# A minibinder against a Sphingomonas MPN domain-containing protein

The starting design is an 83-residue minibinder that lays its first and third helices against a largely helical surface of an MPN domain-containing protein from Sphingomonas.

Target sequence: MFQQRAESFLLNGLGPARHFFSGLLAECDPRREHLWVAHLDEQDRCIHLTRFDGGDGEAPLPFREVVADAAVHGSVGIVLAHNHPSGDATPSASDCALTRRLALVGEAMDVALLDHLVLAGSECTSMRSMGLI

Starting design: MTEIELVRLITRVLLDRYIEEDLKQLIDAMENEPDFFNEVAGDLLFIWFNSKGPPDEEIAKKYVEEFKVAVRELYPEVKKRNN

This is the structural model for those sequences.
Amino acid sequence: MFQQRAESFLLNGLGPARHFFSGLLAECDPRREHLWVAHLDEQDRCIHLTRFDGGDGEAPLPFREVVADAAVHGSVGIVLAHNHPSGDATPSASDCALTRRLALVGEAMDVALLDHLVLAGSECTSMRSMGLI
Amino acid sequence: MTEIELVRLITRVLLDRYIEEDLKQLIDAMENEPDFFNEVAGDLLFIWFNSKGPPDEEIAKKYVEEFKVAVRELYPEVKKRNN
Repeated sequence: MFQQRAESFLLNGLGPARHFFSGLLAECDPRREHLWVAHLDEQDRCIHLTRFDGGDGEAPLPFREVVADAAVHGSVGIVLAHNHPSGDATPSASDCALTRRLALVGEAMDVALLDHLVLAGSECTSMRSMGLI
Repeated sequence: MTEIELVRLITRVLLDRYIEEDLKQLIDAMENEPDFFNEVAGDLLFIWFNSKGPPDEEIAKKYVEEFKVAVRELYPEVKKRNN
């Protein structure tokens, strides 16, 4: 399964991260919103990967589950990604607000939130590159 | 106390990874910095327990009061265990 292969993937930059999550999206229904959380070790290797599926509109960030997983797996960093079936890679205001709050909790746990990517067709928006986090 | 420090203490309680000093510092914050505590805790606890609804100040206040009760109940038990 892709998750088994994903758990050794090196996520050490925007290019590798975009490639990684684009590959995950290609195996999912693109008409639905999915959110992925990649948990990283000190070498930016993916040590745990979870996927959360939204119903319609904006999928809520699964805040409690992300924090708990980070604690259980001893994550040093995390990278988030979700897709917009609409084709618009613009992050919503609520996506940004929730991501910033997760970054704050991560900082309190010594877990770096490295980026949150929004995938839409071939487009990819990085919240870190936009200065949103 | 900073926002990061308070978030850390609350998160440790939520993950059941707190120690006696964490509870003491939380109680001190509740008593000495109540507006700051309520704001930070309200935001965090609302998101922690209610991921799908629109923001709701009354639900957040309820979670904060429940959290305060829980911390106050835990502290004497942990203190007794450590003594």

On binder helix 1, E3, I4, V7, R8 and T11 follow the target helix from L104 to M109, while L15 reaches the target's V67 and M109. On helix 3, D43, L44, I47 and W48 cover the target's F63, R64, V67, L98 and R101.

All structures and outcomes here are computed, and none has been confirmed by experiment. Each mutant is compared with the parent sequence, meaning the best design so far, and every mutation is in the binder.

## Helix 3 beside target R101

D43E lengthens an acidic side chain that rests against the target's R101 and forms a salt bridge with it. The mutation is predicted to be tolerated, with no gain, so the parent sequence stays. E43 keeps both interactions, probably because two flexible side chains can accommodate an extra methylene group.

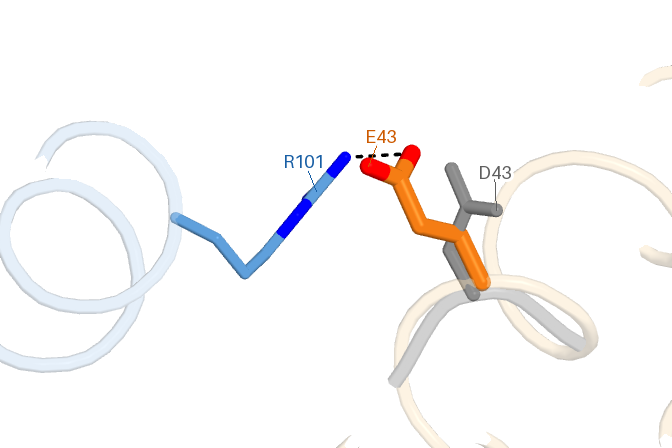
D43E beside target R101, with the old side chain in gray, the new one in orange and target residues in blue. Each close-up shows one of several predicted models, with close polar atoms joined by dashes; the discussion ignores those that don't recur across predictions.

D43L replaces the same partner of target R101 with a hydrophobic residue of similar size. The modelled interaction gets much weaker. The binder can no longer be placed reliably, perhaps because leucine offers the charged arginine no polar partner.

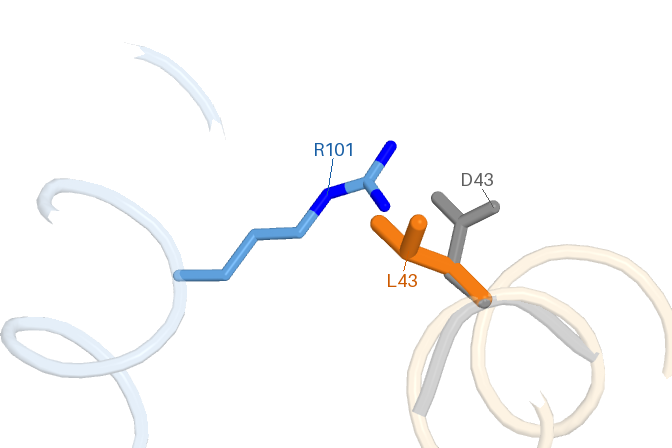
D43L and target R101, with the mutant laid onto the pose of the parent sequence.

## Helix 1 and the loop after it

R17V changes a loop residue that only grazes the target's A71. Predicted binding is about the same, and R17 is retained. Valine makes no lasting contact, which suggests there is little to lose here in this parent sequence.

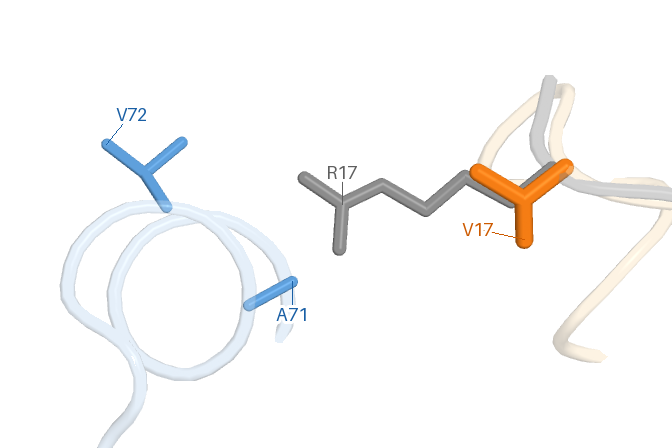
R17V near target A71 and V72.

I4Q puts a polar amide where isoleucine nestles against the target's L104, E107 and A108. This is predicted to weaken binding. Q4 keeps L104 and hydrogen-bonds to E107 but leaves A108, and among other shifts the binder's R8 loses its hydrogen bond to the A108 backbone. The new polar contact apparently cannot repay the disturbed packing.

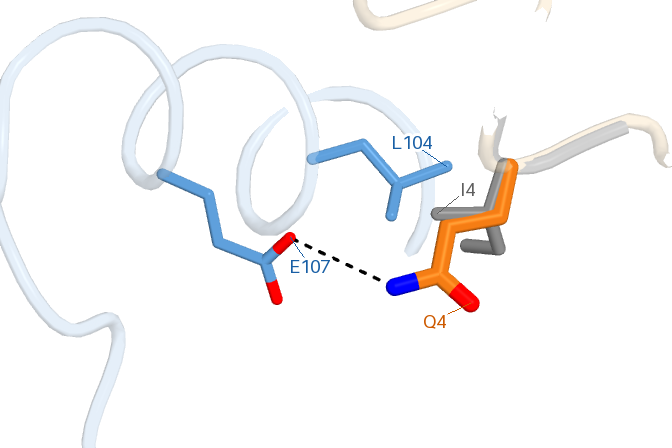
I4Q with target L104 and E107, the old binder laid onto the new pose.

I4M offers the same three target residues a longer, unbranched hydrophobic side chain. The modelled interaction gets weaker. M4 touches only L104, and the binder's T11 moves from target M109 to A108, as it does with glutamine. Both results suggest that isoleucine's compact, branched shape matters, and I4 stays.

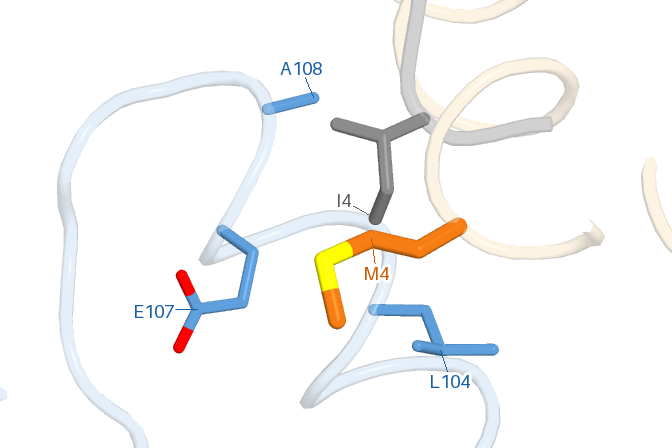
I4M against target L104, E107 and A108.

## The target helix carrying F63, R64 and V67

W48Y shrinks the aromatic ring that spans the target's F63, R64 and V67. The change is predicted to be damaging. Y48 still meets R64 and V67 but loses F63, so the broader indole is probably needed to cover the whole patch.

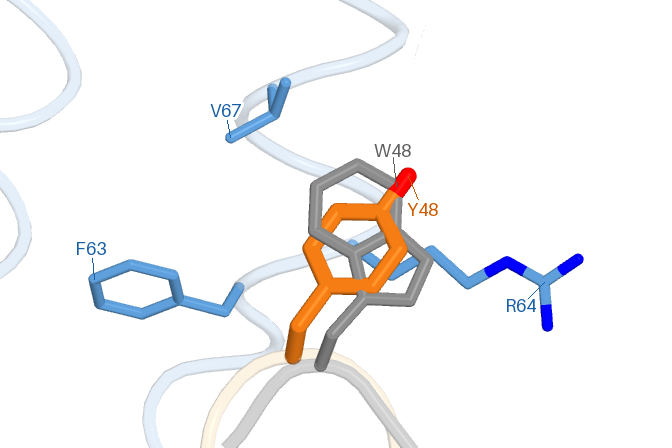
W48Y against target F63, R64 and V67.

L15Y introduces an aromatic ring where leucine touches the target's V67 and M109. It is predicted to weaken binding. No dependable bound arrangement emerges, though one plausible reading is that tyrosine is too long and rigid for the space between these target helices.

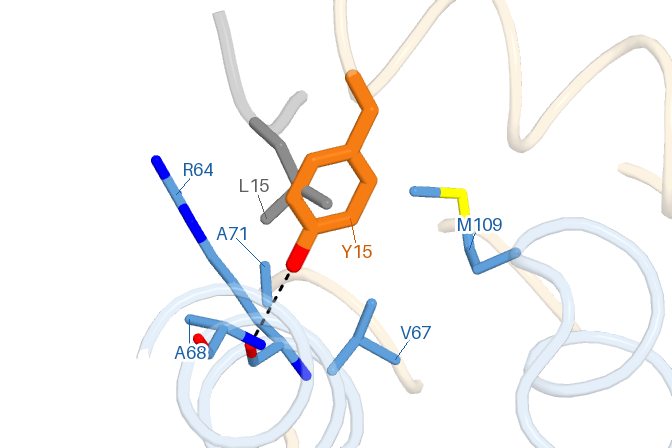
L15Y among target R64, V67, A68, A71 and M109.

W48T trades the indole lying over target F63, R64 and V67 for a small, branched, polar side chain. Binding is predicted to weaken sharply. The binder's position becomes uncertain, probably because threonine supplies so little of the former packing surface.

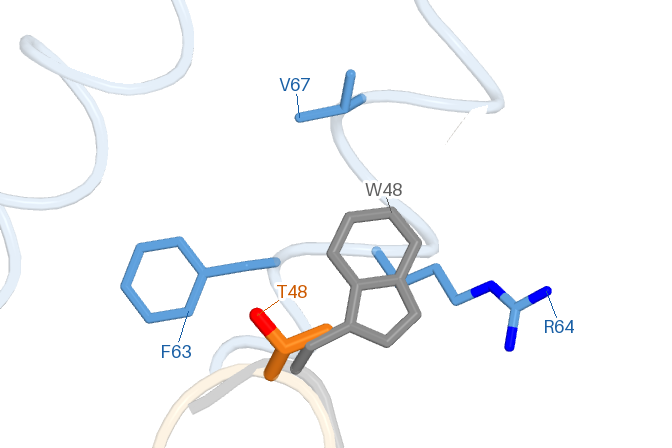
W48T beside target F63, R64 and V67.

W48D places a negative charge at that same patch, near the target's R64. The modelled interaction gets weaker, so W48 remains. The pose is again unresolved, and a possible attraction to arginine seems no substitute for the ring. The contacts do not explain why aspartate costs less than threonine.

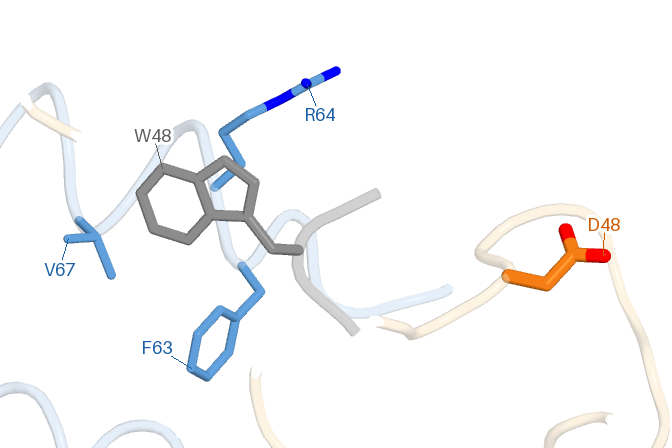
W48D with target F63, R64 and V67, the mutant laid onto the pose of the parent sequence.

F49E puts an acid one position along helix 3, where phenylalanine only brushes the target's R64. This is predicted to strengthen binding, and the mutant becomes the parent sequence. E49 forms a salt bridge with R64. The contrast with W48D suggests that a charge pays off here when it is added beside the hydrophobic contact and leaves that contact intact.

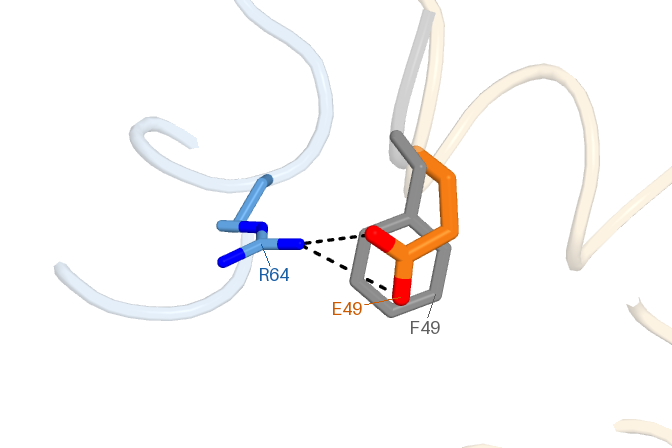
F49E beside target R64.

## The loops flanking the binding helices

G53Y adds a large side chain to the loop after helix 3, where glycine has no consistent contact with the target. The modelled interaction gets much stronger, and Y53 joins E49 in the parent sequence. The ring lies against the target's A97 and L98, and the tyrosine hydrogen-bonds to R101. The binder's S51 also gains hydrogen bonds to the backbone of target L61 and F63. Tyrosine probably both covers unused surface and steadies a flexible loop.

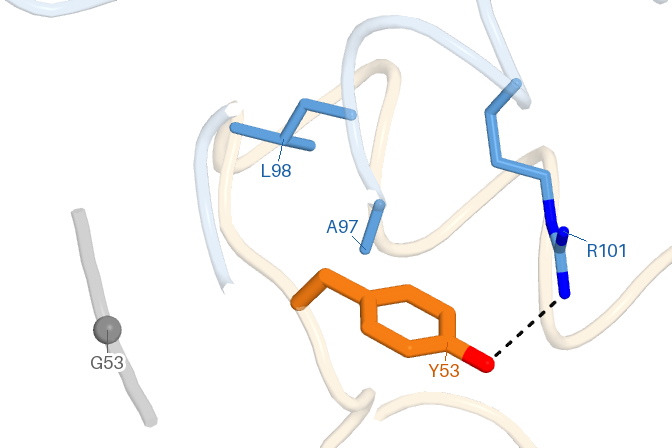
G53Y with target A97, L98 and R101, the old binder laid onto the new pose.

R17Y alters an arginine that, in the current parent sequence, leans on the target's A71 and hydrogen-bonds to its backbone. The mutation is predicted to be severely damaging. The binder has no trustworthy placement, possibly because a rigid ring cannot reproduce arginine's fit. The tolerated R17V belongs to a parent sequence without this hydrogen bond, so either context or bulk could explain the difference.

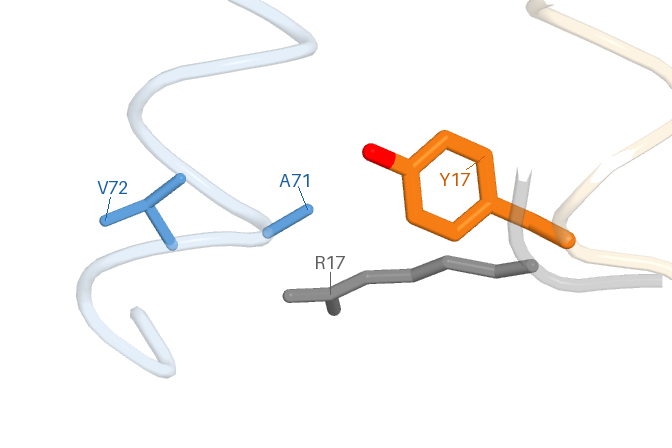
R17Y near target A71 and V72, with the mutant laid onto the pose of the parent sequence.

## The helical faces over target F63, R101 and M109

L44V shortens a helix 3 residue that touches the target's F63. It is predicted to weaken binding greatly. V44 falls out of steady contact, while the binder's I47 loses target L98 and its W48 loses F63. Leucine's reach appears to support the packing of its neighbours, and valine's lower helix propensity may add to the cost.

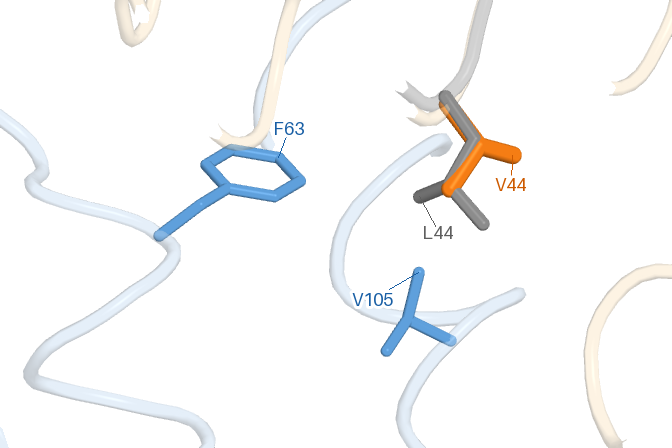
L44V near target F63 and V105.

D43Q substitutes a neutral amide for the aspartate that pairs with the target's R101. The modelled interaction is essentially unchanged, and D43 stays. Q43 hydrogen-bonds to R101, although the binder's W48 slips off target F63. Taken with D43E and D43L, this suggests that polarity matters more than formal charge at this position.

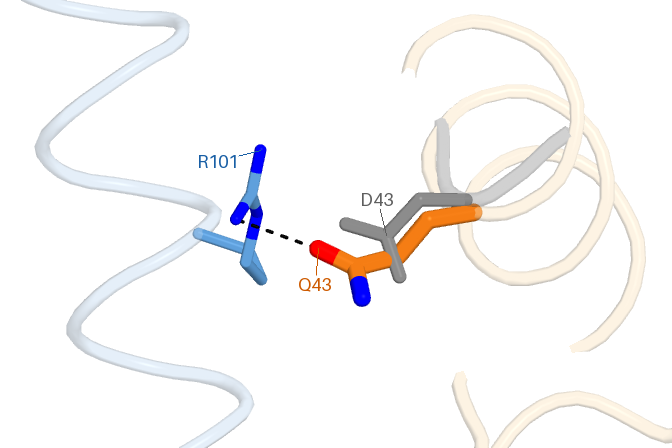
D43Q beside target R101.

R12L places a hydrophobic residue on helix 1, where arginine makes no persistent contact with the target. The mutation is predicted to be advantageous and is carried into the parent sequence. L12 settles against the target's M109 alongside the binder's T11, probably extending the nonpolar face of the helix around the methionine.

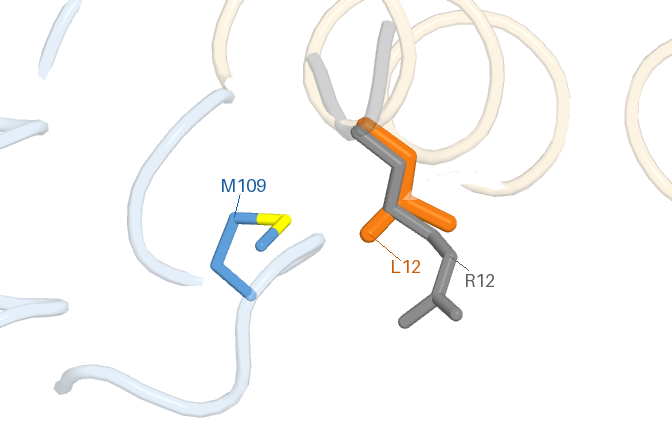
R12L beside target M109.

L12P exchanges that leucine on target M109 for proline. The modelled interaction gets far weaker, so L12 is kept. No reliable complex is predicted. Proline lacks the backbone amide hydrogen that a helix needs, so it likely distorts helix 1 as well as removing the leucine contact.

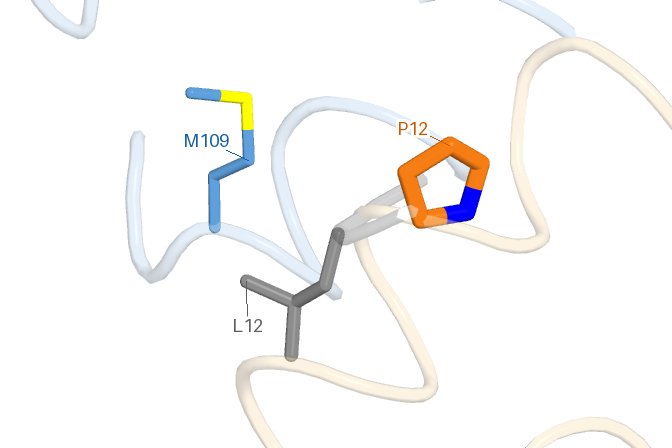
L12P beside target M109.

I47Y enlarges a helix 3 residue that now contacts the target's F63 and R101. The change is predicted to be tolerated, without improvement, and is not adopted. Y47 keeps both contacts and adds target L98, while the binder's Y53 gives up L98 for target S94 and its D43 regains packing against R101. The two tyrosines may simply be trading the same surface.

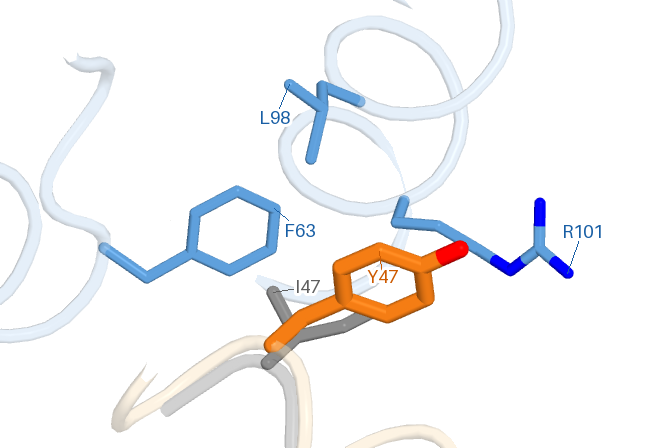
I47Y among target F63, L98 and R101.

## The interface as a whole

The best design is F49E+G53Y+R12L, which is predicted to bind far more strongly than the starting design and has a confidently modelled interface.

Final sequence: MTEIELVRLITLVLLDRYIEEDLKQLIDAMENEPDFFNEVAGDLLFIWENSKYPPDEEIAKKYVEEFKVAVRELYPEVKKRNN

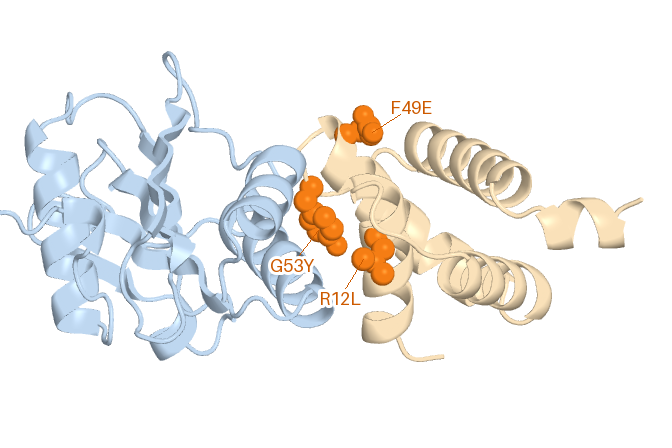
The whole final complex, with the target in pale blue, the binder in pale orange and the side chains from F49E+G53Y+R12L as orange spheres.

The predictions favor a binder that covers two neighbouring hydrophobic patches with closely fitting side chains. Along the target's L104 to M109, helix 1 does best with branched I4 and leucines at 12 and 15, supported by V7, T11 and the hydrogen bond from R8 to the target backbone. Around the target's F63 and V67, helix 3 does best with the broad W48 and with leucine at 44, even though L44 makes no steady target contact in the final model. Binder position 47 accepts isoleucine or tyrosine.

At the edges, the predictions favor an acid at binder position 49 to meet target R64, and a tyrosine at 53 over target A97 and L98, with the binder's S51 bonding to the target backbone. Position 43 suits an acid or an amide near target R101, and arginine remains a sound choice at 17. They argue against shrinking the binder's L44 or W48, swapping I4 for a longer flexible side chain, placing tyrosine at 15 or 17, putting leucine at 43, or interrupting helix 1 with proline.